Nanobody mutants against a DUF3024 domain-containing protein from Acidiferrobacter

Target sequence: MNDLVAPPIHPNDVDRRRILRLLKNRRRYRYVTPTVLPGPEGYIVRSPCCSRTVDSAGGVIDVAWLRFRSGHNVWHLYRRDHITDAWVIQSAQPSLAEAVAELNDDPARVYWA

Starting nanobody, numbered sequentially along the chain: QVQLQESGGGLVQAGGSLRLSCAASGNILGIIGMGWYRQAPGKEREFVAGIEPLGFTDYADSVKGRFTISRDNAKNTVYLQMNSLKPEDTAVYYCAVVKLVLTGDPHLEYYWGQGTQVTVSS

All structures and effects here are model predictions, and none has been tested at the bench.

The first mutant was Leu100Asp, in the binder's CDR3, where leucine had packed against target Pro40, Trp65 and Trp87. The predicted effect on binding was strongly unfavorable. No reliable pose emerged, probably because a carboxylate is costly to bury among proline and tryptophan rings. The starting design remained the reference.

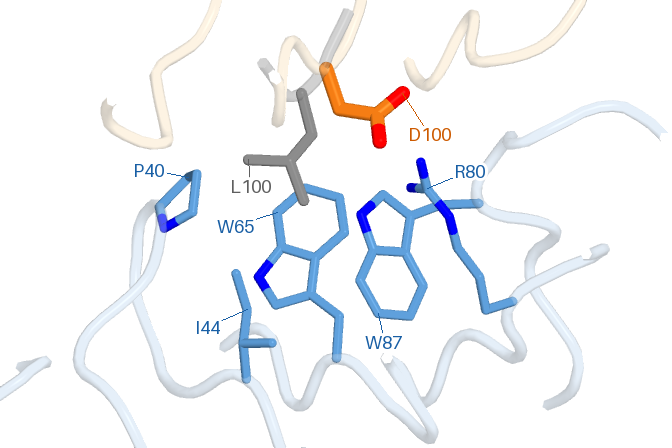
Leu100Asp near target Pro40, Trp65 and Trp87, with the old side chain gray, the new one orange and target residues blue. Dashes in these pictures mark polar contacts in a single prediction; the discussion ignores those that don't recur across predictions.

Ile32Arg changed a CDR1 residue that had rested on target Trp65 and Tyr78. With it, the modelled complex was weaker. The pose shifted: arginine formed salt bridges to target Asp3 and Glu41 and lay against Trp65 and Arg67, while binder Tyr110 gained a hydrogen bond to Asp3. Repulsion from Arg67 and the lost Tyr78 packing may have outweighed these gains.

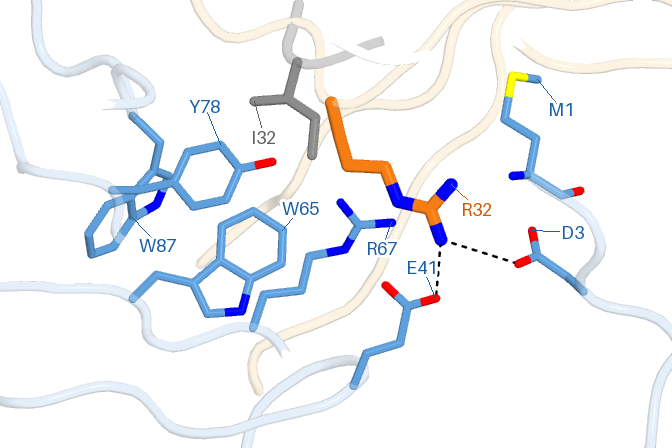
Ile32Arg with target Asp3, Glu41, Trp65, Arg67 and Tyr78.

Ile32Gly removed that same side chain from target Trp65 and Tyr78. The predicted result was a large loss of binding, with no dependable pose. Glycine presumably left the aromatic rings uncovered and made the loop more flexible.

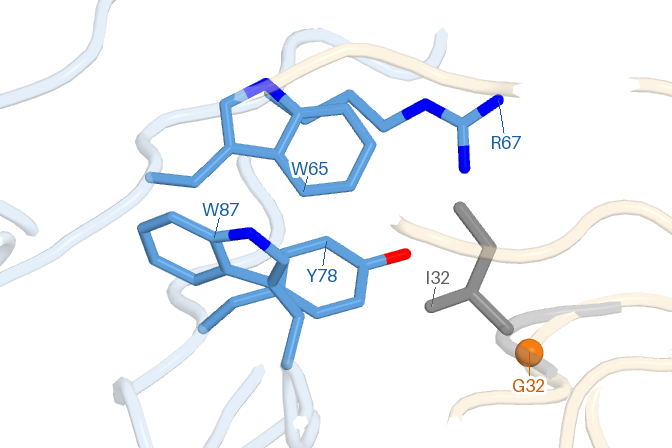
Ile32Gly laid onto the reference pose, near target Trp65 and Tyr78.

Glu52Asn, in CDR2, replaced a glutamate that had formed salt bridges with target Arg67 and Arg69 and a hydrogen bond with His76. Computed against the reference, the outcome was strongly negative. The binder could not be placed with confidence, suggesting that a neutral amide was a poor partner for this basic patch.

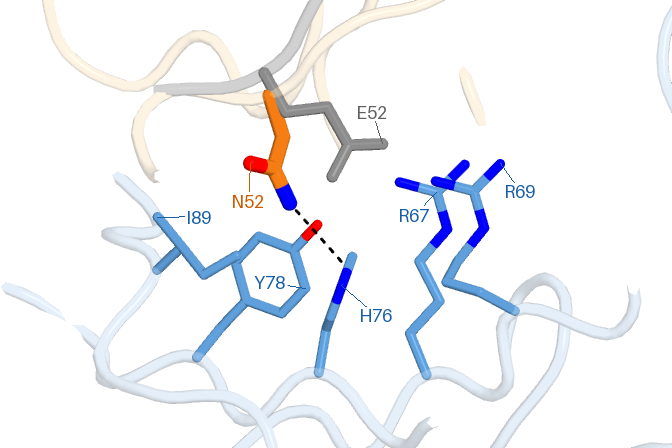
Glu52Asn with target Arg67, Arg69 and His76.

Glu52Asp kept the charge facing target Arg67, Arg69 and His76 but shortened the side chain. The binding prediction improved. Aspartate only grazed target Arg69, His76 and Ile89, but binder Asp58 gained a salt bridge to Arg69. The shorter acid may have let both carboxylates gather around that arginine. This mutant became the reference.

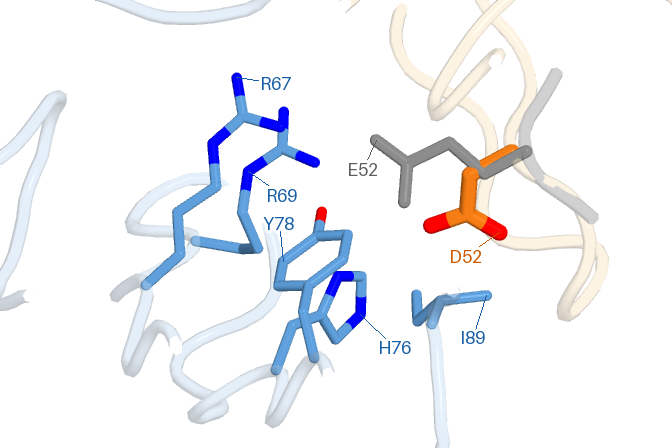
Glu52Asp with target Arg67, Arg69, His76 and Ile89.

Pro106Thr, His107Gln and Tyr110Leu were made together in CDR3. Proline had packed on target Ile44, histidine had brushed Pro40, and tyrosine had brushed Asp3. With all three introduced, binding was expected to weaken. Threonine lay against Pro40 and Ile44, glutamine still brushed Pro40, and leucine found no lasting partner. The contacts did not explain the loss, and no single change could be blamed. The reference was kept.

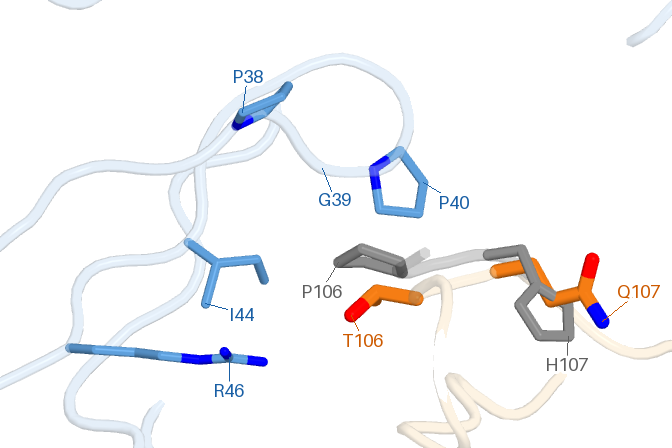
Pro106Thr and His107Gln near target Pro40 and Ile44.

Phe56Tyr added a hydroxyl to a CDR2 ring that had lain against target His72, Val74, His76 and Ala92. The predicted effect was favorable. Tyrosine kept the same partners, and binder Leu54 gained packing on His76. No new hydrogen bond appeared, so the benefit may have come from a better-seated loop. The reference now carried Asp52 and Tyr56.

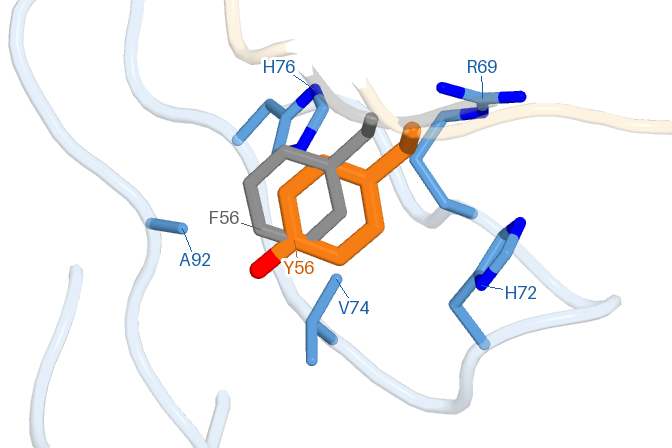
Phe56Tyr with target His72, Val74, His76 and Ala92.

Leu100Val shortened the binder side chain that met target Pro40, Trp65 and Trp87. Once it was introduced, the modelled complex was much weaker. Valine retained the tryptophans but lost Pro40. Binder Asp58 also lost a hydrogen bond to target His72, and binder Leu102 its packing on target Asp62. Together with the aspartate mutant, this suggested that the site needed leucine's reach as well as its nonpolar character.

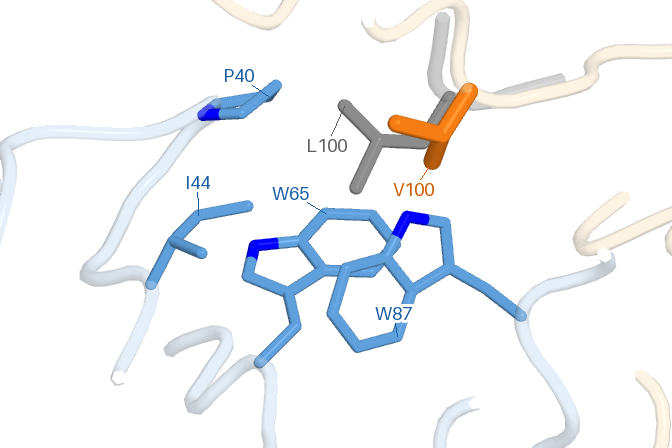
Leu100Val with target Pro40, Trp65 and Trp87.

The next mutant combined Ile32Val, Asp52Thr and Leu54Tyr. In the reference, Ile32 packed on target Trp65 and Tyr78, Asp52 now formed a salt bridge with Arg69, and Leu54 lay against His76, Ile89, Ser91 and Ala92. The predicted result was a severe loss of binding, with no trustworthy pose. Removing the acid was a plausible cause, given Glu52Asn, but the three effects could not be separated.

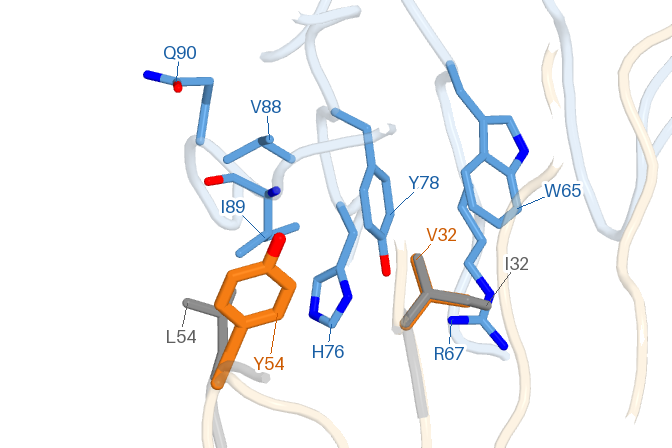
Leu54Tyr and Ile32Val laid onto the reference pose, near target Trp65, His76, Tyr78 and Ile89.

Tyr56Ile exchanged the ring lying across target His72, Val74, His76 and Ala92 for a branched aliphatic side chain. The computed outcome was far below the reference. Isoleucine held on to His72 alone. Since phenylalanine and tyrosine had both covered the whole patch, a broad aromatic face seemed to be what mattered.

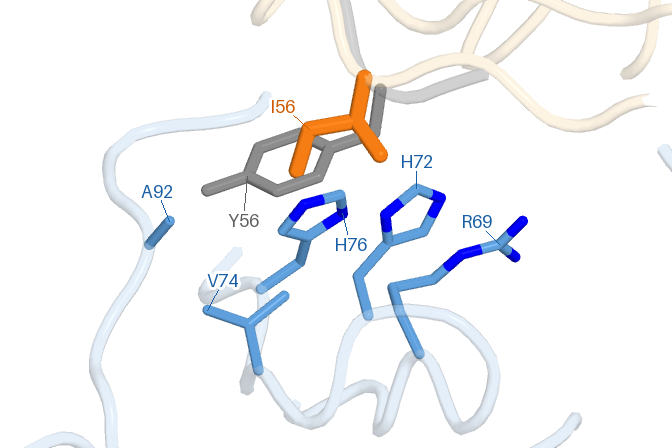
Tyr56Ile with target His72, Val74, His76 and Ala92.

Thr57Gln altered a CDR2 residue whose backbone hydrogen-bonded to target His72. Predicted binding was essentially unchanged. The bond persisted, as was reasonable for a contact made by the main chain, and the reference kept threonine.

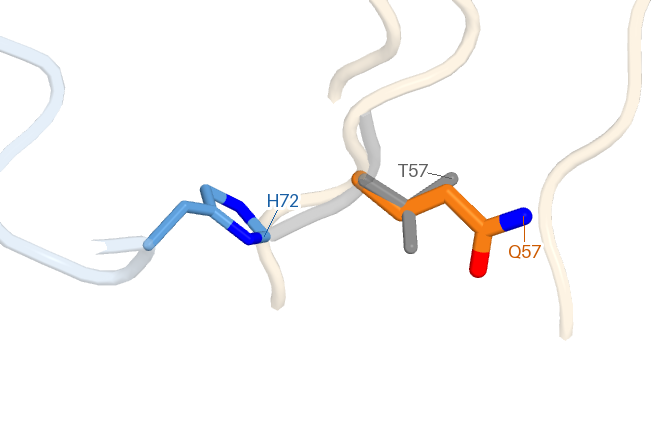
Thr57Gln beside target His72.

Pro53Trp replaced a CDR2 proline that had sat against target Ile89. With this change in the binder, binding was expected to decline. Despite its size, tryptophan made only glancing contact with Ile89, and binder Leu54 lost its packing on target His76. The compact proline may have been shaping the turn that presented Leu54.

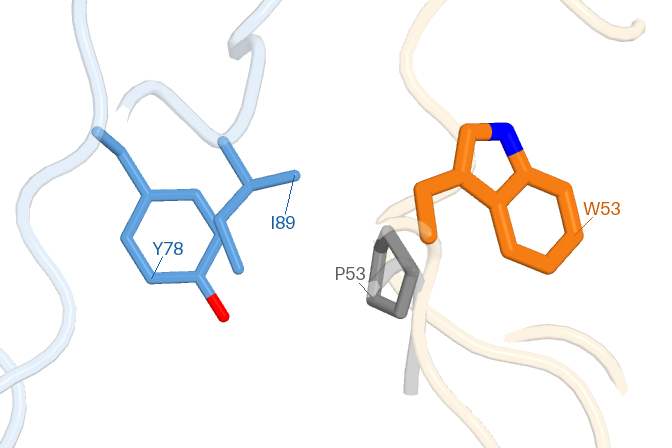
Pro53Trp with target Tyr78 and Ile89.

Asp52His replaced the binder acid paired with target Arg69. Its predicted effect was strongly unfavorable, and no convincing pose was found. Histidine could not supply a negative charge and probably crowded the site.

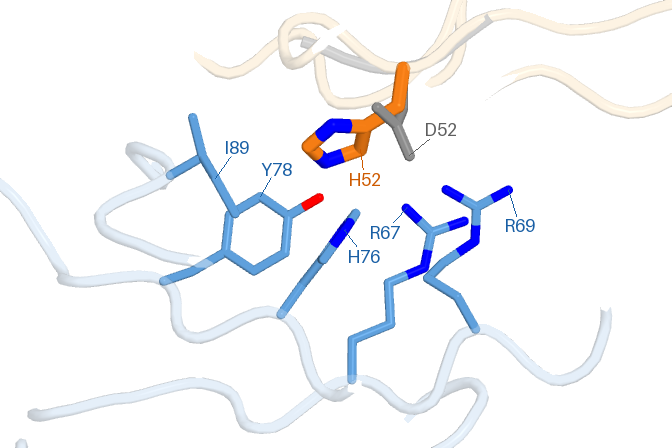
Asp52His laid onto the reference pose, near target Arg67, Arg69 and His76.

Asp52Tyr put a larger aromatic residue in place of that same partner of target Arg69. The modelled complex was far weaker, again without a settled pose. Aromatic rings can stack on arginine, but here that apparently could not substitute for a salt bridge.

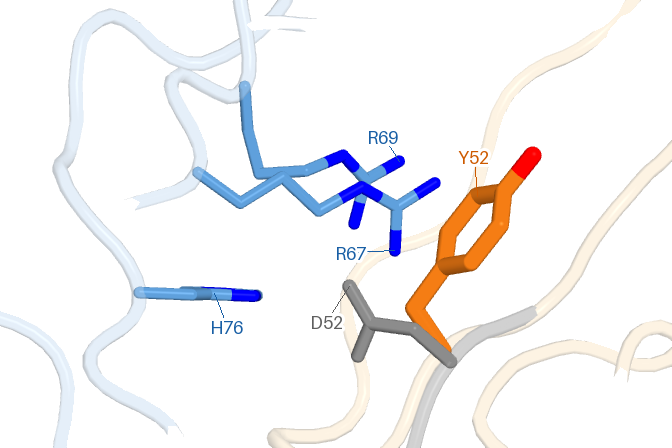
Asp52Tyr laid onto the reference pose, near target Arg67, Arg69 and His76.

Thr57Ser removed a methyl group from the binder residue whose backbone bonded to target His72. The prediction was for little or no change in binding. The backbone bond remained, and binder Asp52 gained a hydrogen bond to target His76 without evident benefit. The side chain at 57 again seemed unimportant, and the reference stood.

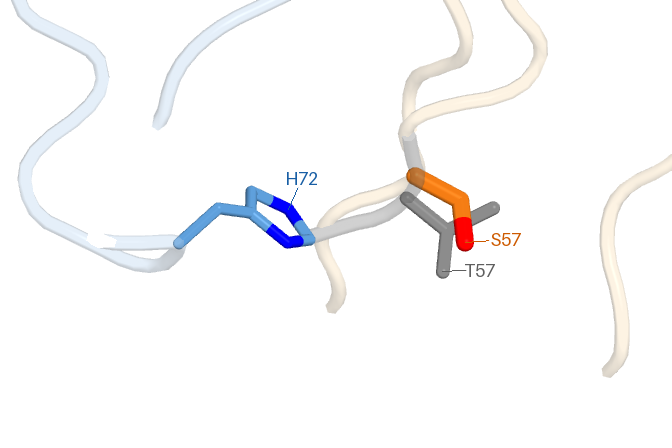
Thr57Ser beside target His72.

Asp52Ser placed a small polar residue where aspartate had paired with target Arg69. Compared with the reference, computed binding was much poorer. The nanobody adopted a different pose, with serine against target Asn12 and Val14. Since even a small neutral residue fared badly, missing charge explained the losses at this position better than bulk did.

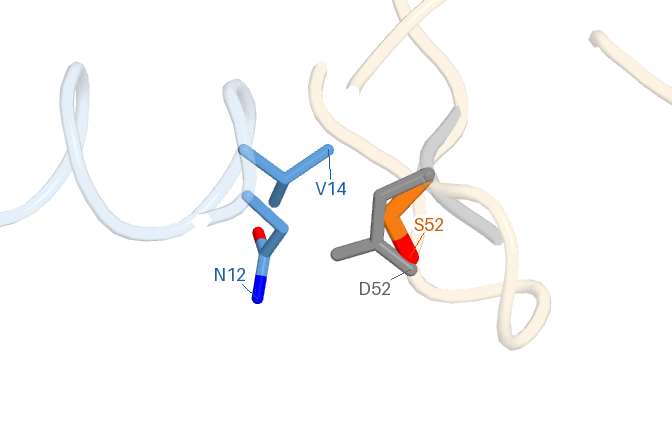
Asp52Ser near target Asn12 and Val14, with the reference binder laid onto the mutant's pose.

Leu54Trp enlarged the CDR2 residue that had nestled against target His76, Ile89, Ser91 and Ala92. Predicted binding dropped sharply, and no pose was well supported. The indole was probably too large for a space that leucine filled, which may also have applied to the earlier tyrosine.

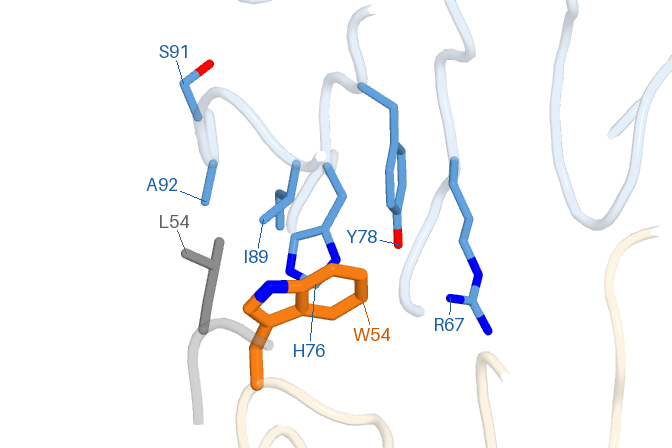
Leu54Trp with target His76, Ile89, Ser91 and Ala92.

Ile32Val, Leu102Met and Asp105Arg were introduced together. Binder Ile32 had packed on target Trp65 and Tyr78; in CDR3, Leu102 had packed on Asp62 and Trp87, and Asp105 had no persistent partner. With these changes, binding was expected to improve. Valine kept both aromatic contacts and added a backbone hydrogen bond to target Arg67. Methionine kept Trp87 and traded Asp62 for the nonpolar Ile44. Arginine made no stable contact, and binder Tyr56 lost its packing on target Ala92. The new bond or the more hydrophobic packing may have helped, but no change was tested alone. All three were carried forward.

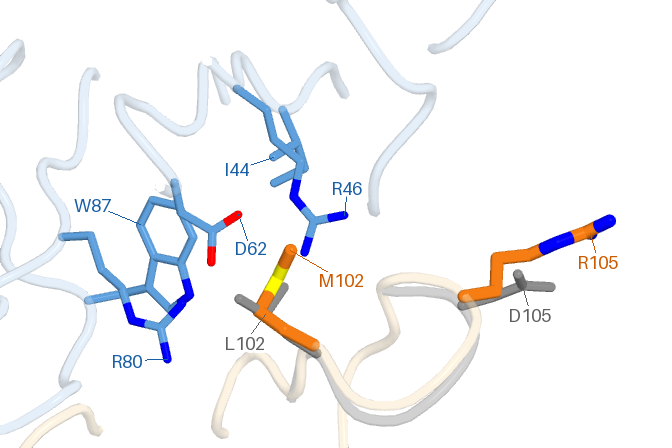
Leu102Met and Asp105Arg near target Ile44, Arg46, Asp62 and Trp87.

That mutant was the best overall, carrying Ile32Val, Glu52Asp, Phe56Tyr, Leu102Met and Asp105Arg. Its modelled interface was confident, and its predicted binding was far better than that of the starting design.

Final sequence: QVQLQESGGGLVQAGGSLRLSCAASGNILGIVGMGWYRQAPGKEREFVAGIDPLGYTDYADSVKGRFTISRDNAKNTVYLQMNSLKPEDTAVYYCAVVKLVMTGRPHLEYYWGQGTQVTVSS

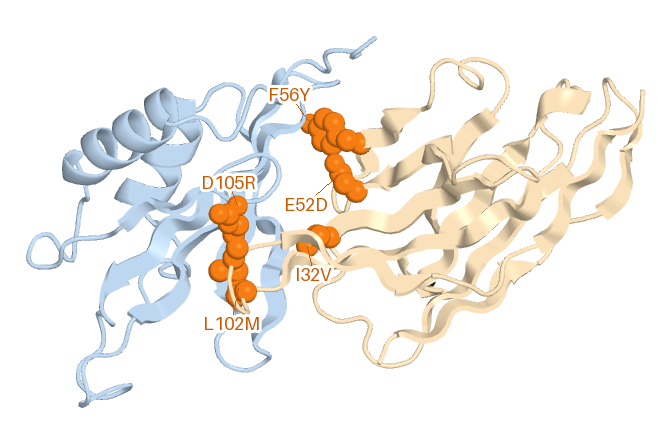
The final complex, with the target pale blue, the binder pale orange and side chains that differ from the start as orange spheres.

The predictions favored a binder that paired acids with the target's basic patch and covered the neighboring strands with well-fitted hydrophobic side chains. Binder position 52 needed a negative charge, preferably aspartate, which shared target Arg69 with binder Asp58. Position 56 needed an aromatic ring, preferably tyrosine, over target His72, Val74 and His76. Pro53 and Leu54 suited the surface around target Ile89, while position 57 bonded through its backbone and accepted threonine, glutamine or serine.

On the tryptophan side, the models favored leucine at binder position 100 against target Pro40, Trp65 and Trp87, and a branched nonpolar residue at 32 against Trp65 and Tyr78. Binder Met102, Pro106 and Leu108 extended that packing in the final model, though their separate contributions were not established. The changes to avoid, by these predictions, were a neutral residue at 52, an acid or a shorter side chain at 100, arginine or glycine at 32, tryptophan at 53 or 54, and loss of the ring at 56.